# Fitting a minibinder to an OmpA-like domain

The surface that this minibinder covers, on an OmpA-like domain-containing protein from Betaproteobacteria, brings together both ends of the target chain. An acidic loop and helix come from near the N-terminus, while a helix near the C-terminus, with a neighboring loop and strand, supplies a mixture of nonpolar and charged side chains.

Target sequence: MDAPSTKETDSADLEEANSIYFAKGATRIDTAGQDKLRHHAVRLKANPAQVVTLAGYTDDLGSASYNLAIAERRIEAVAKLLRTYGVPKNQIHPLRRYSAGRGEAMPACRTTECRQIMRRVEVIYGIR

Starting binder, 63 residues: NLSEKELRKAFLRMSKFERLIYYAFVRKQRKKGIKIPKNFDMSNKQYKKIMKEFKKYKKKFLA

Modelled complex:
Amino acid sequence: MDAPSTKETDSADLEEANSIYFAKGATRIDTAGQDKLRHHAVRLKANPAQVVTLAGYTDDLGSASYNLAIAERRIEAVAKLLRTYGVPKNQIHPLRRYSAGRGEAMPACRTTECRQIMRRVEVIYGIR
Amino acid sequence: NLSEKELRKAFLRMSKFERLIYYAFVRKQRKKGIKIPKNFDMSNKQYKKIMKEFKKYKKKFLA
Repeated sequence: MDAPSTKETDSADLEEANSIYFAKGATRIDTAGQDKLRHHAVRLKANPAQVVTLAGYTDDLGSASYNLAIAERRIEAVAKLLRTYGVPKNQIHPLRRYSAGRGEAMPACRTTECRQIMRRVEVIYGIR
Repeated sequence: NLSEKELRKAFLRMSKFERLIYYAFVRKQRKKGIKIPKNFDMSNKQYKKIMKEFKKYKKKFLA
């Protein structure tokens, strides 16, 4: 049952690679996000049975309708870039979510640093 | 004493958002030159010390 581990790969880095972060109000994917999505694209192309669901999040600033529009644009930007990297459309499932992050482990953010983590698209792997 | 695998399992019992805060903490510590071993390849004493500092960081981060 033991999977071989590589000393160069930190499990923290692997899990965090599933979070694509955005600056306040931004829908453009920066260099760090592009690098993450290139690696996801390689994995998806090599594994046709895998799919990703894209969940978009904003911070808690701004109106609900504005934040929903921003989250949708972020999802679209991630999906478009994955397709540009060669991922077939049938492996990419957009999921419209959230003007703000939701979950039991999502306390109210009062700092700029905390809100930075809220602003993201989560890449959620599944099998079809 | 917990093994590396058991320490990783304990960490994964945290919520996803709390784990994202931890990753931000690790990046900040490494930027300061503080070594945090990868993949929980650490002693139980190191883990407890790191988690104590993480708890302080998390309180400040959420404030």

All structures and binding outcomes described here are computed predictions, not measurements. Each trial makes a mutation in the parent sequence, meaning the best binder up to that point.

## Trial 1: Asn39Lys

Asn39, in a binder loop, hydrogen-bonds to target Thr9 and Ser11 and lies against Asp10, which it also engages through its backbone. Asn39Lys is expected to weaken the complex.

The mutant has no reliable placement on the target, so its contacts cannot be read. Lysine may be too long for this close polar fit, despite the acidic surroundings.

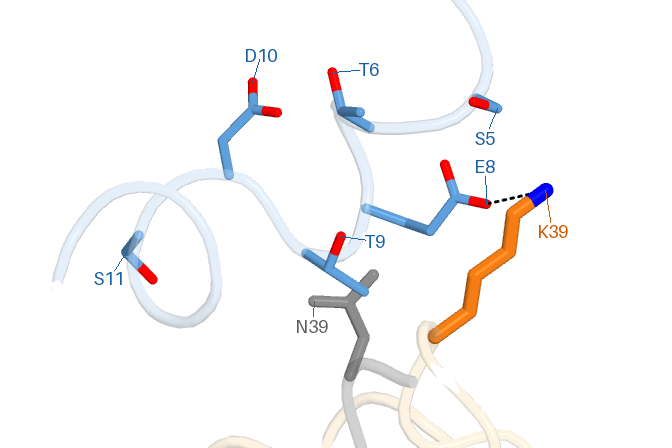
Asn39Lys, with the old side chain in gray, the new one in orange, and target residues including Thr9, Asp10 and Ser11 in blue. Throughout, dashed lines are the polar contacts of just the one model drawn; only those that persist from model to model count as bonds in the text.

## Trial 2: Tyr23Lys

Tyr23, on binder helix 2, rests against target Ala12, Glu15 and Glu16 and hydrogen-bonds to Glu15. For Tyr23Lys, the predicted effect on binding is unfavorable.

The docking becomes uncertain. I suspect that the ring offers the acidic helix a broad, rigid surface that a flexible lysine cannot replace with charge alone.

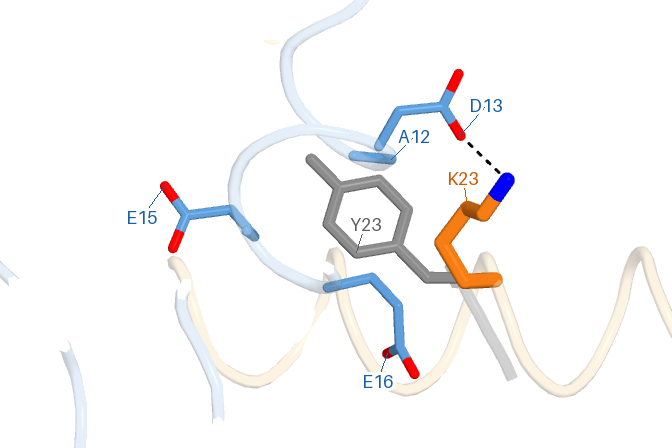
Tyr23Lys beside target Ala12, Asp13, Glu15 and Glu16.

## Trial 3: Arg19Phe

Arg19, a turn earlier on the same binder helix, lies along target Glu15 and forms a salt bridge with it. Arg19Phe weakens the modelled binding.

No dependable arrangement emerges for the complex. Phenylalanine cannot pair with a carboxylate, which plausibly accounts for the loss.

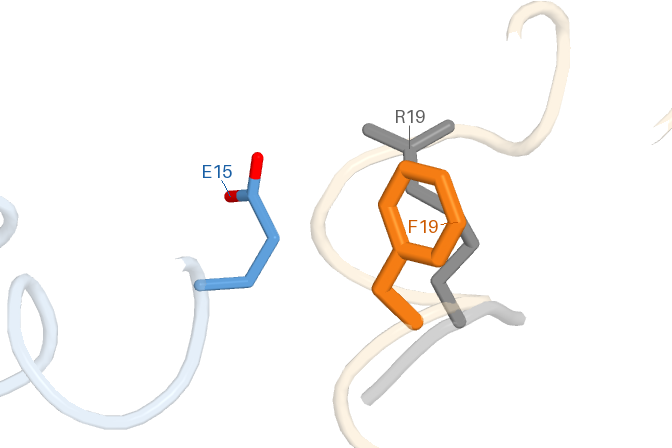
Arg19Phe beside target Glu15.

## Trial 4: Arg19Tyr

The same binder arginine, still paired with target Glu15 in the parent sequence, now becomes tyrosine. With Arg19Tyr in place, the binder is predicted to fall far short of the parent sequence.

Its position is again unresolved. A hydroxyl seems to be no substitute for the positive charge, though there are no contacts to explain why tyrosine costs more than phenylalanine.

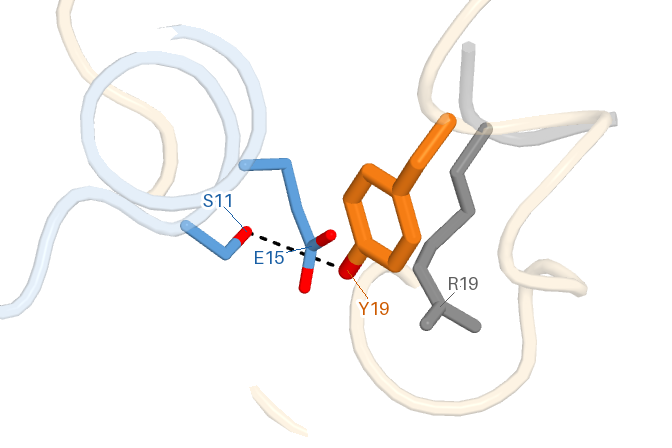
Arg19Tyr near target Ser11 and Glu15.

## Trial 5: Asn39Ser

Consider Asn39Ser, which shortens the binder loop residue that hydrogen-bonds along target Thr9, Asp10 and Ser11. It leaves computed binding about where it was.

Serine keeps no consistent contact with the target, so the asparagine's hydrogen bonds appear dispensable. The earlier penalty for lysine therefore more likely reflects its size or charge than the loss of those bonds. The parent sequence keeps Asn39.

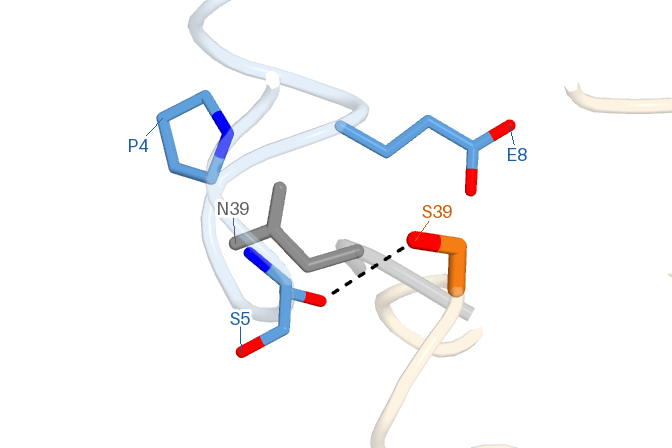
Asn39Ser near target Pro4, Ser5 and Glu8, with the old binder superimposed on the new pose.

## Trial 6: Arg19Ser

This mutation puts a small polar residue in place of the binder arginine that pairs with target Glu15. Going by the prediction, Arg19Ser probably impairs binding.

Once more the binder cannot be placed with confidence. Since a small residue loses ground as the aromatics do, the missing salt bridge is a likelier common cause than crowding.

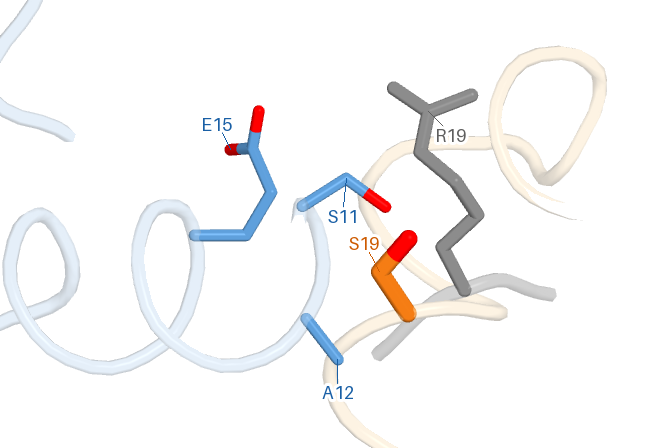
Arg19Ser near target Ser11, Ala12 and Glu15.

## Trial 7: Phe61Gln

Phe61, on binder helix 3, sits against target Glu113, Cys114 and Ile117, and its backbone hydrogen-bonds to Thr111. Phe61Gln is expected to strengthen the complex greatly, and the mutant becomes the parent sequence.

Gln61 hydrogen-bonds to target Thr111, nestles against Thr111 and Cys114, and makes a main-chain hydrogen bond with the backbone of Arg110. Elsewhere, binder Ile21 reaches target Cys114, binder Tyr57 hydrogen-bonds to target Glu113, and binder Ala63 pairs backbones with target Ala108. The slimmer, polar side chain probably lets the binder's whole C-terminal end settle along this target loop.

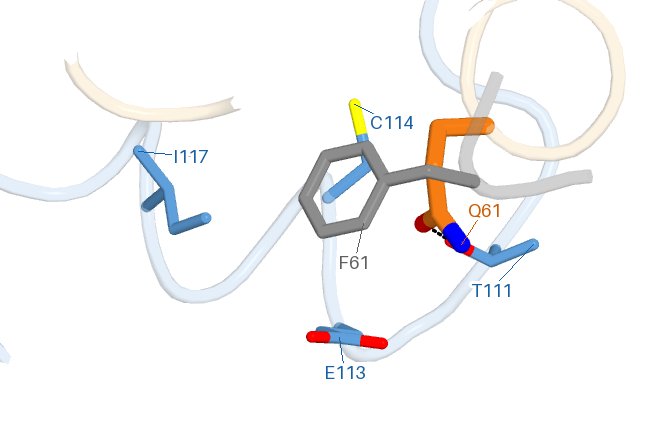
Phe61Gln among target Thr111, Glu113, Cys114 and Ile117.

## Trial 8: Lys16Leu

Lys16, on binder helix 2, touches target Glu15 and Glu122 and forms a salt bridge with the latter. For Lys16Leu, the computed verdict on binding is neutral, and lysine stays.

Leucine touches the same glutamates without the charge pairing, while binder Gln61 gains a hydrogen bond to target Glu113. Either the salt bridge is worth little or that gain offsets it.

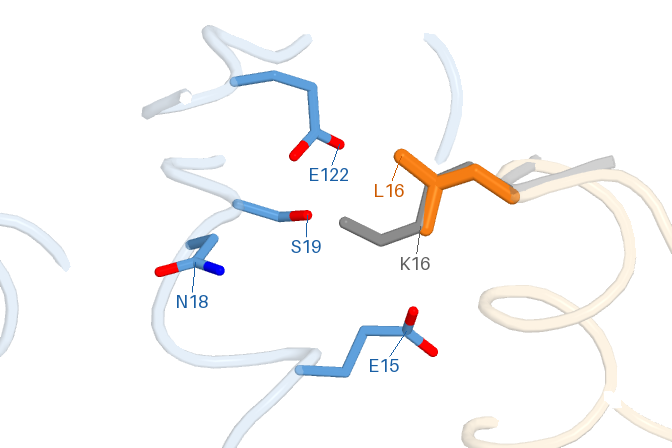
Lys16Leu near target Glu15, Asn18, Ser19 and Glu122.

## Trial 9: Lys60Arg

Lys60, on binder helix 3, only grazes target Arg110 and Thr111. Lys60Arg leaves predicted binding essentially unchanged and is not carried forward.

Arginine is just as peripheral, so its guanidinium group presumably finds no useful partner.

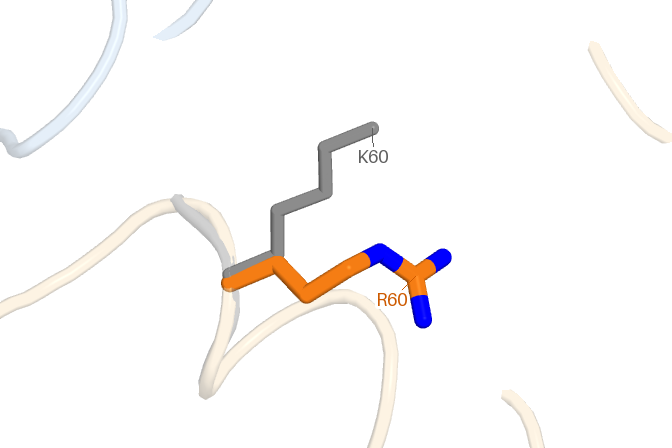
Lys60Arg, with no target residue near enough to be drawn.

## Trial 10: Tyr57Gln

The binder's Tyr57, also on helix 3, hydrogen-bonds to target Glu113. With Tyr57Gln in place, the modelled binder appears to do far worse than the parent sequence.

Glutamine finds no lasting contact. Binder Phe17 picks up target Cys109, but the acidic region loosens: binder Tyr23 leaves target Glu16, binder Arg30 loses its salt bridge to target Asp10, and binder Asn39 releases the backbone of target Ser11. Such scattered losses suggest that tyrosine's reach and rigidity help set the orientation of the whole binder.

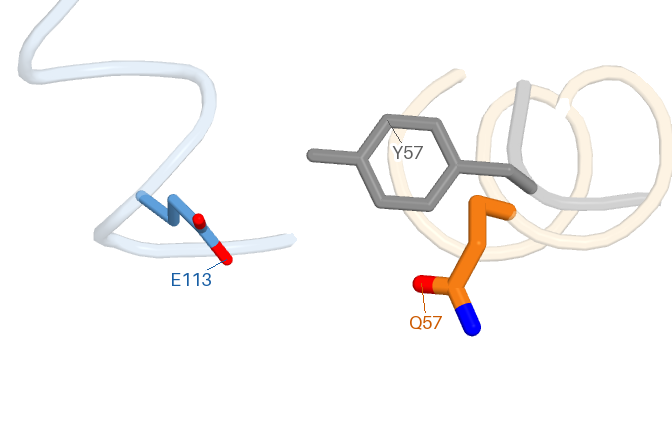
Binder Tyr57Gln beside target Glu113.

## Trial 11: Lys28Asn

Take Lys28Asn, which replaces a lysine on binder helix 2 that forms a salt bridge with target Glu113. It makes little difference to predicted binding, and Lys28 is retained.

Asparagine does not engage the target in any steady way. Surface salt bridges often gain little over contact with water, and that may be the case here.

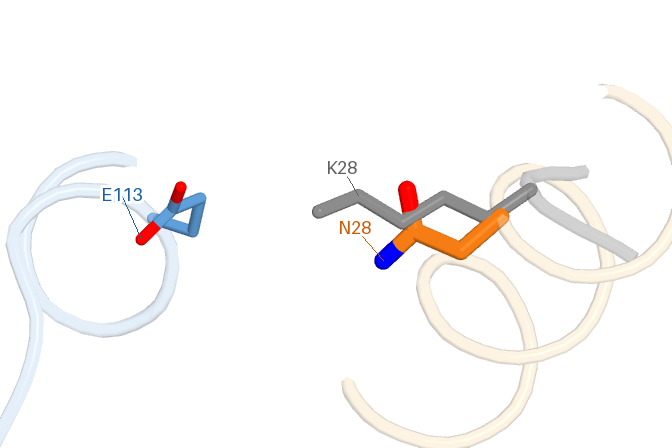
Lys28Asn beside target Glu113.

## Trial 12: Phe17Ile

In the parent sequence, Phe17 on binder helix 2 covers target Cys114, Ile117 and Met118. Phe17Ile probably impairs binding, as modelled.

Isoleucine touches target Met106 instead. Binder Ile21 and Gln61 both lose their packing against target Cys114, although the backbone of binder Asn39 gains a hydrogen bond to target Asp10. The shorter, branched side chain seems unable to span the nonpolar patch as the ring does.

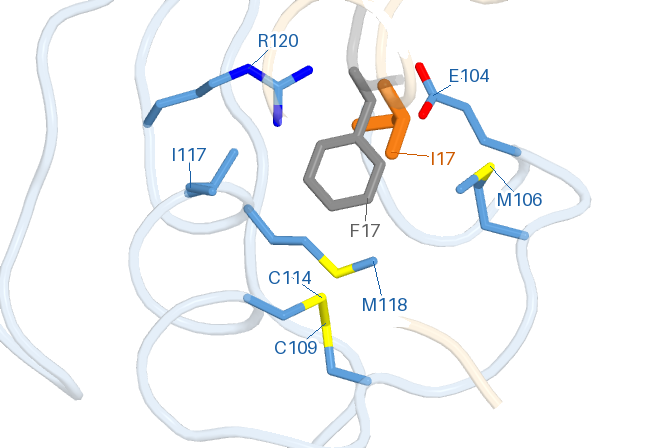
Phe17Ile among target residues including Met106, Cys114, Ile117 and Met118.

## Trial 13: Lys60Asn

Binder Lys60, at the fringe of target Arg110 and Thr111, now becomes a shorter, uncharged residue. Lys60Asn is expected to leave the complex about as stable as before, and the parent sequence stands.

Asparagine brushes the same residues, and binder Gln61 loses its packing on target Cys114 at no evident cost. Together with Lys60Arg, this suggests that neither length nor charge matters much here.

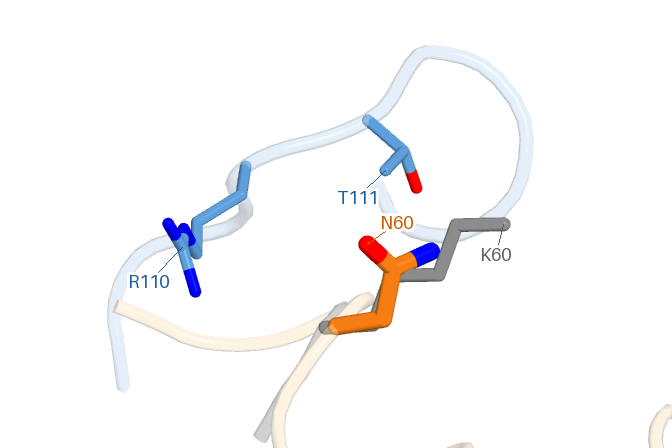
Lys60Asn near target Arg110 and Thr111.

## Trial 14: Leu20Met

Leu20, on binder helix 2, contacts target Glu16, Ile117 and Arg120. For Leu20Met, the predicted effect on binding is neutral, so the mutation is set aside.

Methionine keeps only target Arg120. Binder Tyr23, Ala24 and Val26 gain contact with target Ser11, Ile117 and Ala12, respectively. Meanwhile binder Phe17 leaves target Ile117, and target Glu15 loses its contact with binder Lys16 and its salt bridge with binder Arg19. The gains and losses appear to cancel.

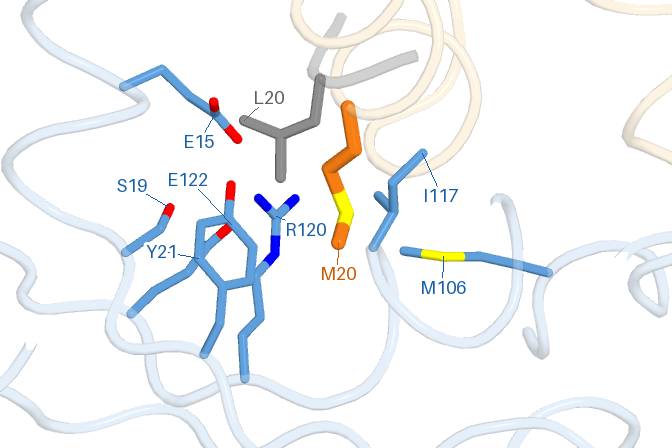
Leu20Met among target residues including Glu15, Ile117, Arg120 and Glu122.

## Trial 15: Leu20Trp

The same binder leucine, against target Glu16, Ile117 and Arg120, now becomes tryptophan. Leu20Trp strengthens predicted binding and joins Phe61Gln in the parent sequence.

The indole spreads across the target's Tyr57, Ile117, Met118, Arg120 and Glu122 and hydrogen-bonds to Glu122. Binder Lys16 and Phe17 also come to rest on target Tyr57, the former giving up Glu15 and the latter Cys114 and Ile117, while binder Tyr23 gains target Ser11. Tryptophan probably suits this site because its broad ring bridges the target's helix and strands, and its NH offers a hydrogen bond that leucine and methionine cannot donate.

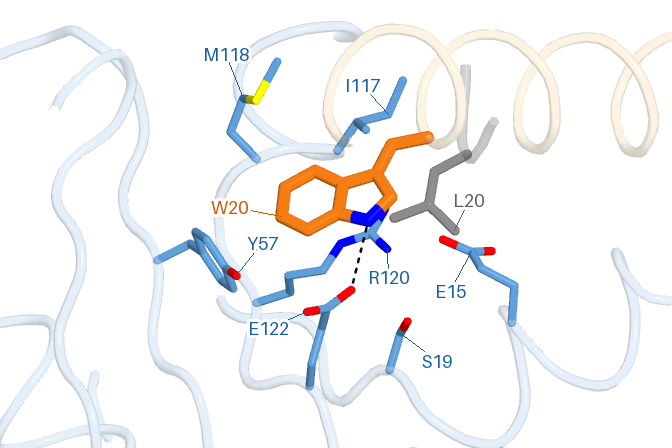
Leu20Trp among target residues including Tyr57, Ile117, Met118, Arg120 and Glu122.

## Trial 16: Gln61Tyr

Binder Gln61 now hydrogen-bonds to target Thr111, Glu113 and the backbone of Cys114, fits against Thr111 and Cys114, and pairs backbones with Arg110. With Gln61Tyr in place, the binder is predicted to bind far more weakly than the parent sequence.

Tyrosine keeps the backbone pairing and leans on target Thr111 and Glu113, but the other hydrogen bonds vanish. Binder Phe17 shifts from target Tyr57 to Cys114, and binder Trp20 and Ala24 both lose target Ile117. As with the original phenylalanine, a ring seems a poor match for a site that offers an amide several polar partners.

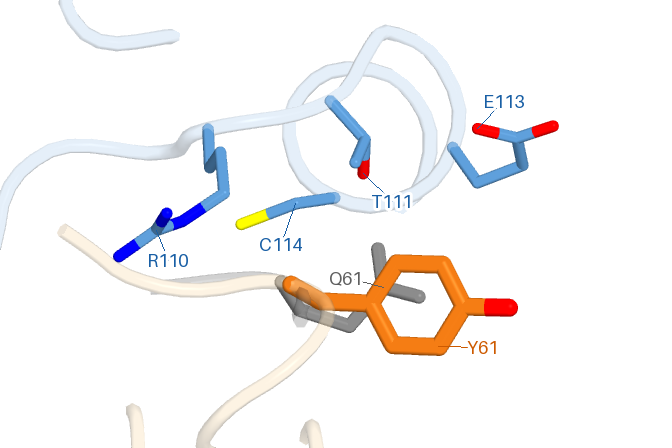
Gln61Tyr beside target Arg110, Thr111, Glu113 and Cys114.

## The resulting design: Leu20Trp/Phe61Gln

The best design of the run carries Leu20Trp/Phe61Gln. It is predicted to bind far better than the starting binder, and its interface is modelled with confidence.

Final sequence: NLSEKELRKAFLRMSKFERWIYYAFVRKQRKKGIKIPKNFDMSNKQYKKIMKEFKKYKKKQLA

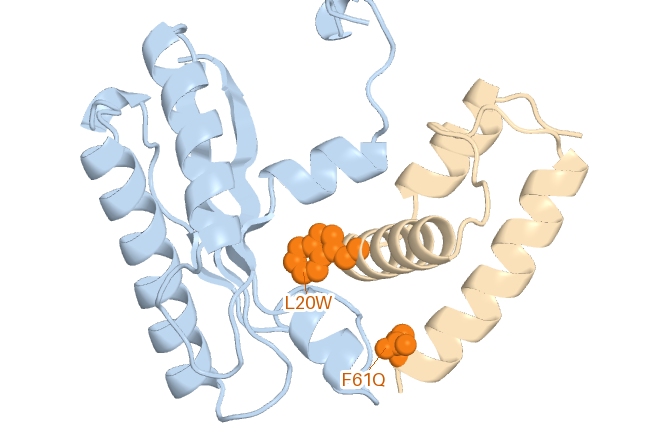
The whole final complex, with the target in pale blue, the binder in pale orange and the Leu20Trp/Phe61Gln side chains as orange spheres.

## What this target wants from a binder

The predictions favor large aromatics on binder helix 2, with Phe17 and Trp20 covering the patch around target Tyr57 and Met118, and the indole also bonding to Glu122. On helix 3 they favor glutamine at position 61, where the target loop around Thr111 runs into a helix, and tyrosine at position 57 to reach target Glu113.

Toward the acidic N-terminal region, they favor keeping binder Tyr23 and Arg19, although Arg19 is tested only in the starting binder and is not among the final contacts. Binder Arg27 pairs with target Glu15 and Glu16, and binder Arg30 with target Asp10, but neither is tested by mutation. Binder positions 16, 28 and 60 tolerate the replacements tried, and position 39 accepts serine.

In the binder, the predictions argue against phenylalanine or tyrosine at 61, against giving up the rings at 17, 23 or 57, and against uncharged residues at 19. They also disfavor lysine at 23 or 39: even on an acidic surface, an added positive charge seems to need the shape to fit.